A nanobody against diphthamide biosynthesis protein 3

The binder covers a patch of Debaryomyces hansenii diphthamide biosynthesis protein 3 made up of a largely nonpolar loop, neighbouring strands and two helical stretches that carry acidic side chains. All the structures and changes in binding described here are computed predictions, and none has been measured.

Target sequence: METIYDEIEIEDFTFDPVTQLFQYPCPCGDRFAVSIDDLNDGEDIAVCPSCSLMVKVIFEPEDLQEYYDEI

Starting nanobody: QVQLVESGGGLVQTGGSLRLSCAASGRTSDIFALGWFRQAPGKEREFVSSIRVSGGTTFYANSVKGRFTISRDNAKNTVYLQMNSLKAEDTAVYYCAAIVPIDGDYRRGDFEYYWGQGTQVTVSS

Structure prediction before any mutation:
């Protein structure tokens, strides 16, 4: 059973093309994180590594395509 | 420790092509991603392209999409940047970067960056 702290639209995350992570501020001062490849593989949860809170990432498959180059 | 050695820079005319190479050595099994950055005179270092070691996922800066291609030779820990249709604004020192998770878990978002010495690319009209 997963306890979801919040549901966050993917547009509200920051994407880093070098680390290939989406990140969003966590109340604890760290950041929720999930990789674009993990989202593409069917994950929809970003986890804060410090406090283990989870958020559901709200997105459509087409939203990921806009981040990937030339697919 | 990861060591990076770039090569392939030079002088080329507008519309021309160059291929940069970056050979990684040392603790290369820890590398999560390899990439290229560039720095023009008077400007900050900017992202050009990256490639994830696992799975080969690539990204490009908007200014180079469709003109530059990043690739990697898995057997040699070497990354390449094929630069086509070069423009004057591509003139810069190009740096290879290796991105390593500090504690072995990329999901924590903490990375160490290793840099090469850079290779000059000059595009003249």
């Amino acid at each position: 059973m997963e306890t979801i702290y919040d549901e966050i639209e993917i547009e509200d995350f920051t994407f880093d093309p070098v680390t290939q992570l989406f990140q969003y501020p966590c109340p604890c001062g760290d950041r929720f994180a999930v990789s674009i490849d993990d989202l593409n593989d069917g994950e929809d949860i970003a986890v804060c590594p410090s406090c283990s809170l989870m958020v559901k990432v709200i997105f459509e498959p087409e939203d990921l395509q806009e981040y990937y180059d030339e697919i | 420790q990861v060591q990076l050695v770039e090569s392939g820079g030079g002088l080329v005319q507008t519309g021309g092509s160059l291929r940069l190479s970056c050979a990684a050595s040392g603790r290369t099994s820890d590398i999560f991603a390899l990439g290229w950055f560039r720095q023009a005179p008077g400007k900050e270092r900017e992202f050009v392209s990256s490639i994830r070691v696992s799975g080969g996922t690539t990204f490009y800066a908007n200014s180079v999409k469709g003109r530059f291609t990043i690739s990697r030779d898995n057997a040699k820990n070497t990354v390449y940047l094929q630069m086509n249709s070069l423009k004057a604004e591509d003139t810069a020192v190009y740096y290879c970067a290796a991105i390593v998770p500090i504690d072995g878990d990329y999901r924590r978002g903490d990375f160490e960056y290793y840099w090469g010495q850079g290779t000059q690319v000059t595009v003249s009209s």

Residues are numbered sequentially along each chain, not by an antibody scheme. The target's loop runs through Pro17, Val18 and Thr19, and the nanobody meets it with its framework and all three binding loops, CDR1 to CDR3. Nearby, the target's Asp37 and Asp38 form salt bridges with the nanobody's Arg52 and Arg107, respectively. Every swap is in the nanobody, and each variant is built on the best design so far and compared with it.

1. Phe32Leu in CDR1 comes with Arg52Ser in CDR2. The phenylalanine rests against the target's Thr19, and the arginine pairs with its Asp37. The variant scores below the starting design and is not kept. It has no reliable modelled pose, so its contacts are unknown. Losing an aromatic ring or a complementary charge could each explain the drop.

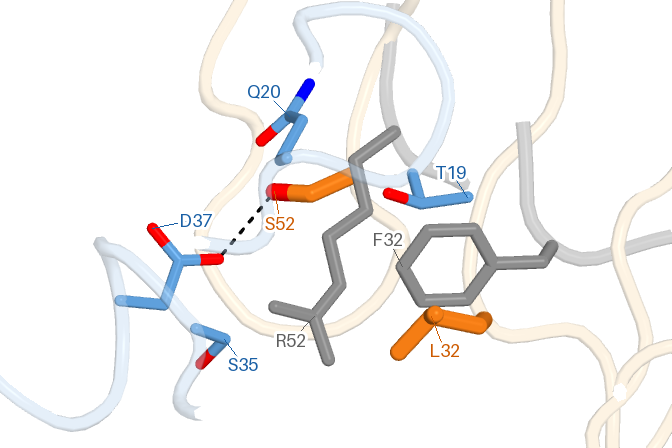
Arg52Ser and Phe32Leu near the target's Thr19, Gln20, Ser35 and Asp37, with old side chains in gray, new ones in orange and target residues in blue. These views use one predicted model apiece and draw its polar contacts as dashes; the text counts only contacts that most of the models share.

2. Phe32Ile alone replaces the ring lying on the target's Thr19 with a branched aliphatic group. This is predicted to weaken binding greatly, and the starting design stays. Again the complex cannot be placed with confidence. Isoleucine is also hydrophobic, which suggests that shape or reach matters here.

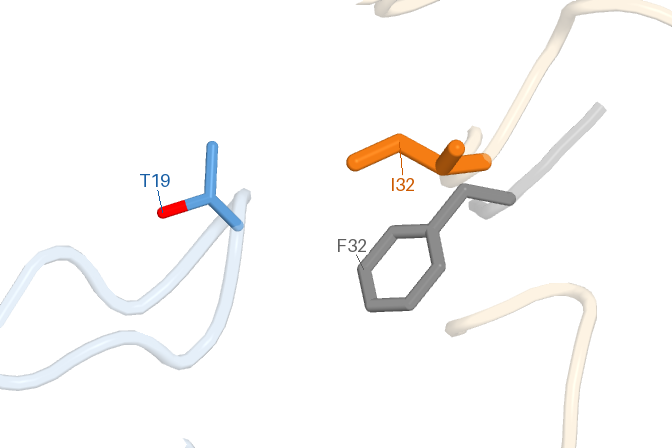
Phe32Ile beside the target's Thr19.

3. Phe32Tyr adds a hydroxyl to the same ring, while Asp110Glu lengthens a CDR3 residue with no consistent target contact. The pair is predicted to boost binding and becomes the best design so far. Tyr32 still leans on the target's Thr19 and now hydrogen bonds to its backbone. Glu110 lies near the target's Asp30, a like charge. The hydrogen bond is the more plausible source of the gain, though the swaps are not tested separately.

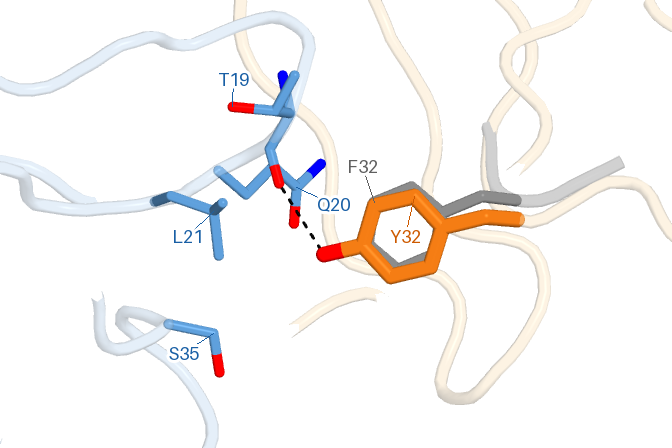
Phe32Tyr with the target's Thr19, Gln20, Leu21 and Ser35.

4. Tyr106Asn shortens a CDR3 residue that lies against the target's Ser35 and Asp38 and hydrogen bonds to the latter. The variant is expected to be a much weaker binder and is set aside. Asn106 only grazes the target's Leu21. The nanobody's Phe59 picks up the target's Tyr67, but Arg107 loses its salt bridges to the target's Asp38 and Glu43. The tyrosine probably helps position its neighbour as well as making contacts itself.

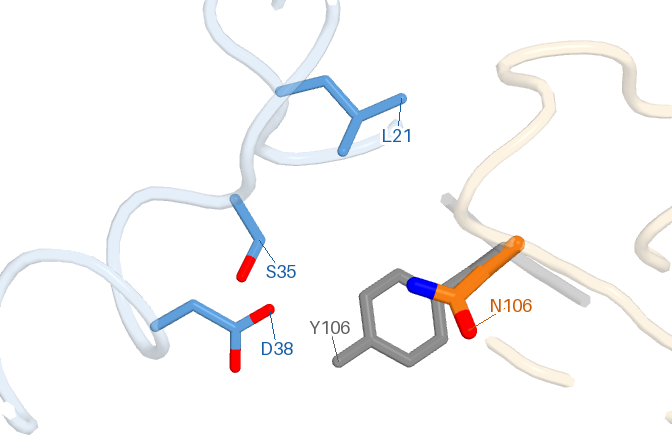
Tyr106Asn with the target's Leu21, Ser35 and Asp38.

5. Phe111Leu alters a CDR3 residue that covers the target's Thr19 and Leu21. The swap is predicted to be neutral and is not adopted. Leu111 retains only the Thr19 contact, and the nanobody's residues 106 to 108 give up some of theirs. Meanwhile its Ser50 and Ile99 gain contacts along the target's Val18 to Gln20, which may offset the losses.

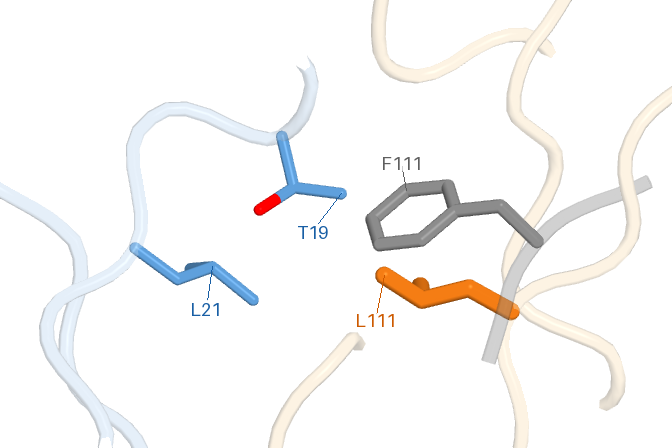
Phe111Leu against the target's Thr19 and Leu21.

6. Ser54Gly trims a CDR2 residue that just brushes the target's Asp37, and Arg108Glu reverses the charge of a CDR3 residue resting on its Pro49. Together they are predicted to diminish binding, so neither is kept. Gly54 makes no lasting contact, while Glu108 still meets the proline. An added negative charge may be unwelcome on this acidic target, but the glycine could also loosen CDR2.

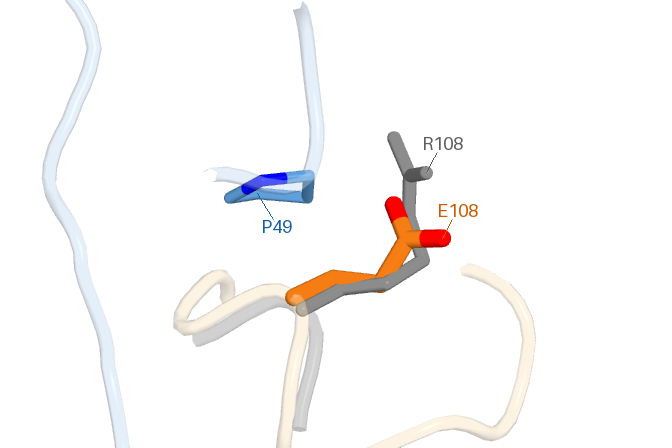
Arg108Glu beside the target's Pro49.

7. Thr57Asn and Phe59Met both fall in CDR2. The threonine hydrogen bonds to the target's Asp37 and, through its own backbone, to Gln20, and it also touches Tyr68. The phenylalanine nestles among the target's Phe15, Pro17, Gln20, Ile36 and Tyr68. The variant scores far below the best design so far and is dropped. No dependable pose emerges. Flexible methionine may fill the pocket less well than a ring, and asparagine may disturb the hydrogen bonds.

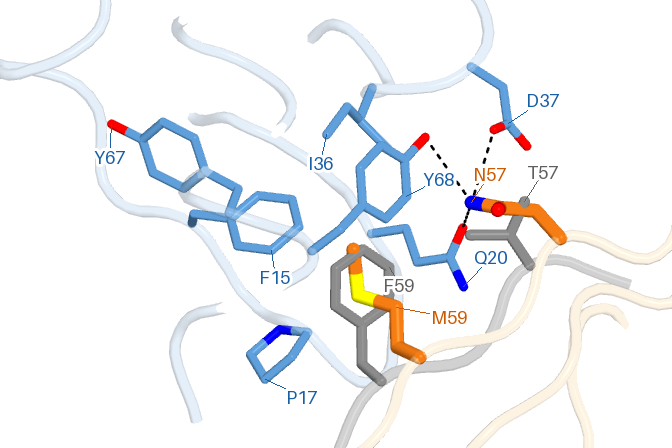
Phe59Met and Thr57Asn among the target's Phe15, Pro17, Gln20, Ile36, Asp37, Tyr67 and Tyr68.

8. Ser50Glu puts a longer, charged side chain where CDR2 hydrogen bonds to the backbone of the target's Pro17. It is predicted to be strongly deleterious, and serine stays. The binding arrangement is uncertain, but a carboxylate would probably be crowded and poorly solvated here, and it cannot donate a hydrogen bond to a backbone carbonyl.

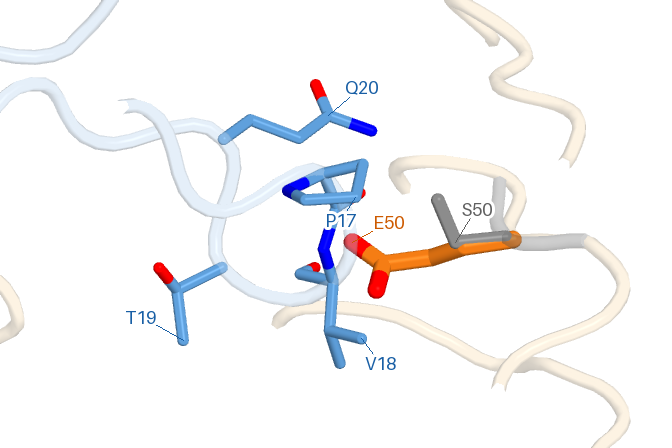
Ser50Glu laid onto the earlier design's pose, with the target's Pro17, Val18, Thr19 and Gln20.

9. Ala33Val enlarges a CDR1 residue in marginal contact with the target's Val18. The variant scores above the best design so far and takes its place. Val33 is still only just in contact. The nanobody's Ser50 gains a hydrogen bond to the target's Gln20, while Thr57 stops packing against that residue. These small shifts do not clearly explain the gain, which may be indirect.

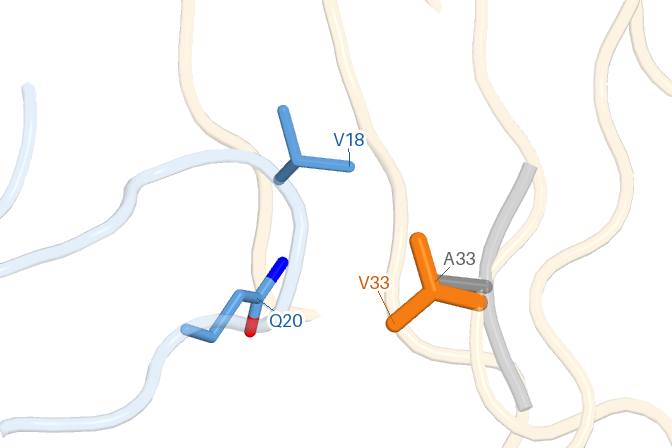
Ala33Val near the target's Val18 and Gln20.

10. Phe59Tyr adds a hydroxyl to the ring in the pocket lined by the target's Phe15, Ile36 and Tyr68, and Tyr113Phe removes one from a CDR3 ring lying on its Val18. A much weaker binder is expected, and both swaps are discarded. The prediction settles on no trustworthy pose. Burying a hydroxyl in that largely nonpolar pocket could be costly, although the change at 113 cannot be excluded.

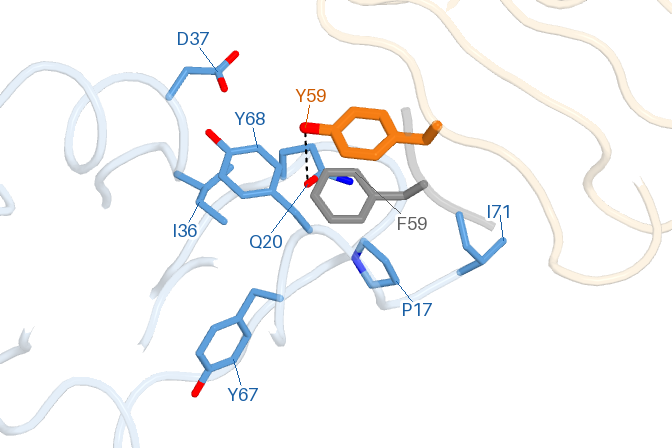
Phe59Tyr among the target's Pro17, Gln20, Ile36, Asp37, Tyr67, Tyr68 and Ile71.

11. Tyr32Val removes the ring and hydroxyl that engage the target's Thr19. Binding is predicted to weaken sharply, so tyrosine remains. Val32 has no consistent contact. The nanobody's Tyr106 leaves the target's Asp38, instead hydrogen bonding to the Thr19 backbone and touching Leu21. As with isoleucine, a short branched side chain seems unable to stand in for the ring.

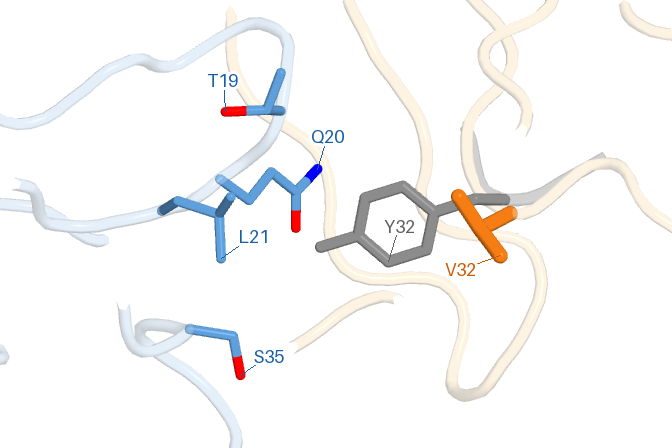
Tyr32Val with the target's Thr19, Gln20, Leu21 and Ser35.

12. Thr58Leu changes a CDR2 residue that skims the target's Asp69, and Tyr113Gln replaces the ring on its Val18. The variant scores about level with the best design so far, which is retained. Leu58 reaches the target's Ile71, Gln113 makes no lasting contact, and the nanobody's Val33 and Thr57 settle against the target's Gln20. Either the ring at 113 contributes little or the new contacts make up for it.

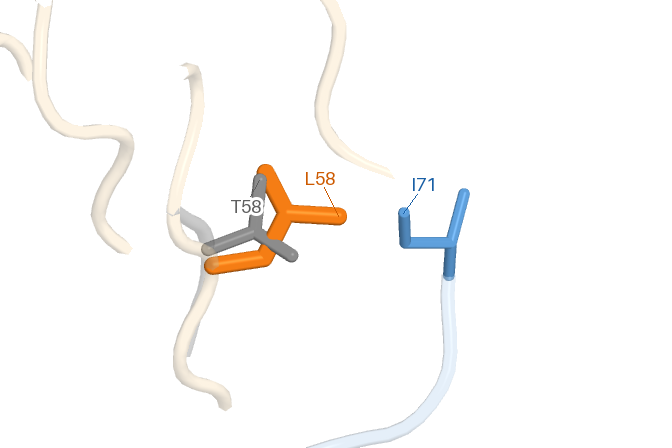
Thr58Leu beside the target's Ile71.

13. Arg107Lys changes the CDR3 residue bridging the target's Asp38 and Glu43, while Phe111Val shrinks the one covering its Thr19 and Leu21. The pair is predicted to diminish binding severely and is not carried forward. Its pose is too uncertain to read. Lysine keeps the charge but lacks arginine's broad guanidinium group for engaging two acids. Valine may also be too short where leucine is tolerated.

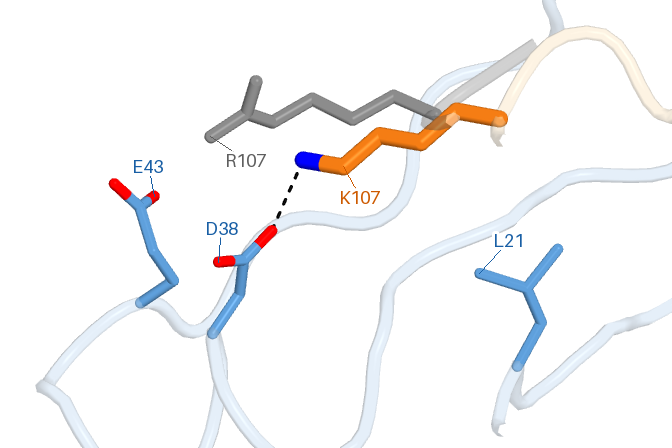
Arg107Lys with the target's Leu21, Asp38 and Glu43.

14. Tyr32Phe removes the hydroxyl at the target's Thr19, and Ile51Phe enlarges a CDR2 residue that lightly touches its Gln20. This variant scores well below the best design so far and is set aside. Phe32 only skims the target's Thr19 and Leu21, and Phe51 stays marginal. The nanobody's Ser50 gains a contact with the target's Val18 while Ile99 loses one, and Arg52 loses its salt bridge to the target's Asp37. The missing hydrogen bond probably matters, but the bulk at 51 may also displace CDR2.

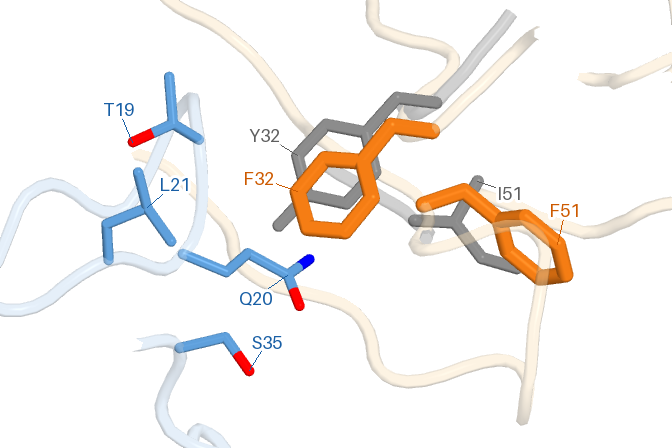
Tyr32Phe and Ile51Phe with the target's Thr19, Gln20, Leu21 and Ser35.

15. Gly109Asp adds a side chain where CDR3 passes lightly over the target's Leu21 and Gln23. The swap is predicted to be deleterious, and glycine is kept. Asp109 does make new contacts, packing against the target's Leu21 and Ala33 and hydrogen bonding to its Gln23. These may not repay the cost of partly burying a charge or losing glycine's backbone freedom.

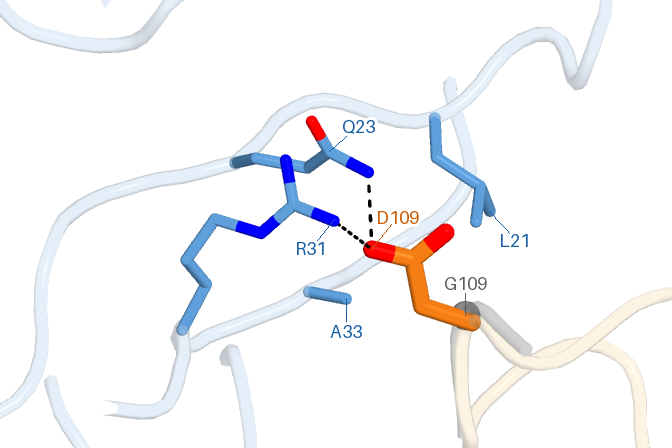
Gly109Asp among the target's Leu21, Gln23, Arg31 and Ala33.

16. Tyr106Pro replaces the ring at the target's Ser35 and Asp38, alongside Tyr113Phe at its Val18. The combination is predicted to weaken binding greatly and is dropped. Phe113 keeps its contact, but Pro106 merely brushes the target's Leu21. The nanobody's Arg107 loses the target's Glu43, and Glu110 is no longer near the target's Asp30. The resemblance to variant 4 points to position 106 as the likelier cause.

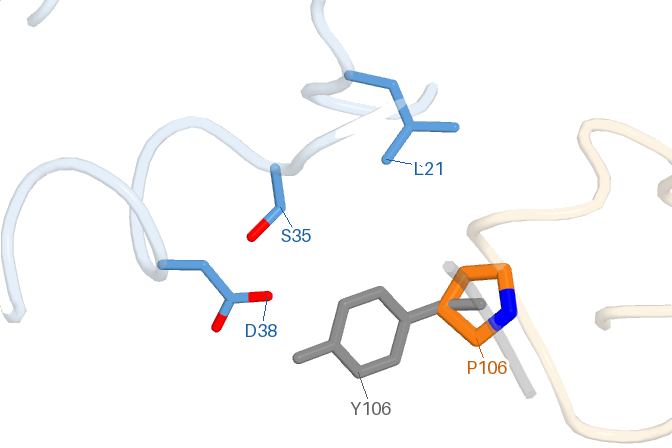
Tyr106Pro with the target's Leu21, Ser35 and Asp38.

17. Thr57Gly strips the side chain that meets the target's Asp37 and Tyr68, at a residue whose backbone bonds to its Gln20. Tyr106Thr shortens the one at its Ser35 and Asp38. The variant is expected to be a far weaker binder, and neither swap survives. It yields no credible pose. Each swap removes a group that hydrogen bonds to a target aspartate, so either could be responsible.

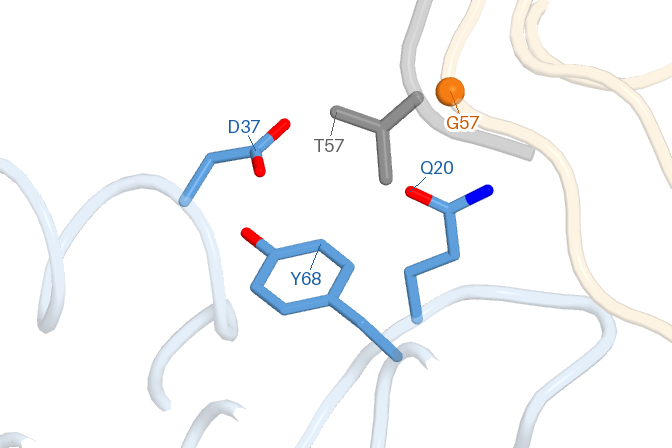
Thr57Gly with the target's Gln20, Asp37 and Tyr68.

18. Tyr106His offers a smaller ring to the target's Ser35 and Asp38, and Tyr113Asn puts an amide in place of the ring on its Val18. The pair scores far below the best design so far and is discarded. The placement of the nanobody is unresolved. Since glutamine at 113 is tolerated in variant 12, suspicion falls more on histidine, which lacks tyrosine's reach, but this is not isolated.

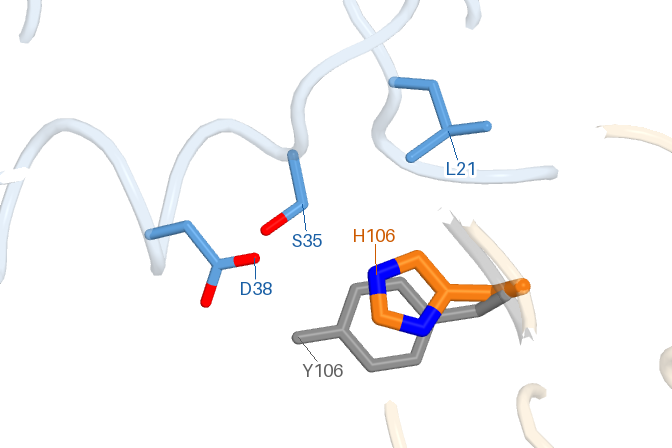
Tyr106His laid onto the earlier design's pose, with the target's Leu21, Ser35 and Asp38.

19. Ser50Thr adds a methyl group to the residue that hydrogen bonds to the target's Pro17 backbone and Gln20. Asp103Tyr changes a CDR3 residue with no consistent target contact. Together they are predicted to strengthen binding, and the variant becomes the best design so far. Thr50 keeps the Pro17 bond, gives up the one to Gln20 and packs against the target's Val18. Tyr103 still makes no lasting contact, while framework Lys65 now touches the target's Ile71 and hydrogen bonds to its backbone. Snugger packing at 50 and the loss of a negative charge at 103 are both plausible contributors.

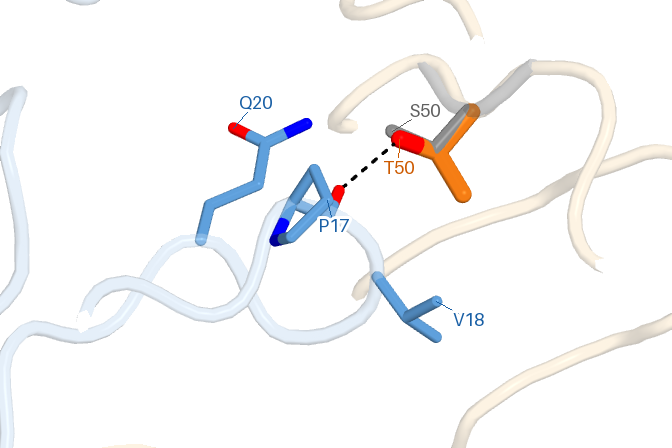
Ser50Thr with the target's Pro17, Val18 and Gln20.

Variant 19 is the best design overall, carrying Phe32Tyr, Ala33Val, Ser50Thr, Asp103Tyr and Asp110Glu. Its interface is modelled with confidence, and it is expected to be a much stronger binder than the starting nanobody.

Final sequence: QVQLVESGGGLVQTGGSLRLSCAASGRTSDIYVLGWFRQAPGKEREFVSTIRVSGGTTFYANSVKGRFTISRDNAKNTVYLQMNSLKAEDTAVYYCAAIVPIYGDYRRGEFEYYWGQGTQVTVSS

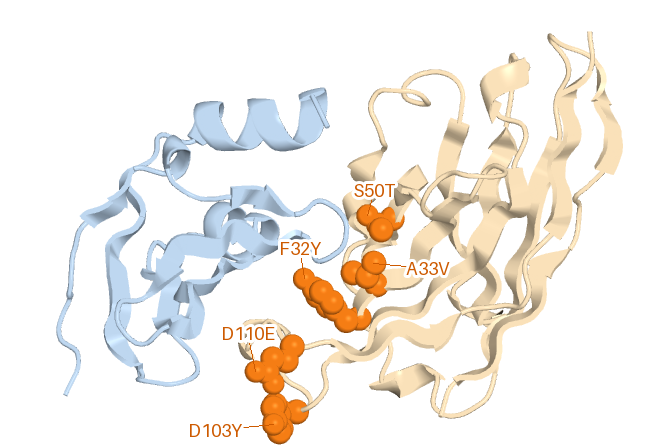
The whole final complex, with the target in pale blue, the nanobody in pale orange and side chains that differ from the start as orange spheres.

The predictions favor a binder that encloses the target's Pro17 to Thr19 loop in nonpolar side chains while hydrogen bonding to its backbone. In the nanobody, that means tyrosine at 32 and a small hydroxyl-bearing residue at 50, with valine at 33 nearby. Phe37, Phe47 and Ile99, never varied, add to the cover over the target's Val18. The nanobody's Phe59 fills the neighbouring hydrophobic pocket, and its Thr57 links the target's Gln20 and Asp37, though these two are only tested in paired swaps.

On the acidic side, the predictions favor keeping the nanobody's Arg52 opposite the target's Asp37, Tyr106 opposite Asp38, and Arg107 between Asp38 and Glu43. The evidence is strongest for Tyr106, since every variant that replaces it scores far lower. There appears to be more latitude at nanobody positions 58 and 113, and leucine can serve at 111. The predictions argue against aliphatic residues at 32, smaller ones at 106, and new acids at 50, 109 and possibly 108, even where an acid adds contacts.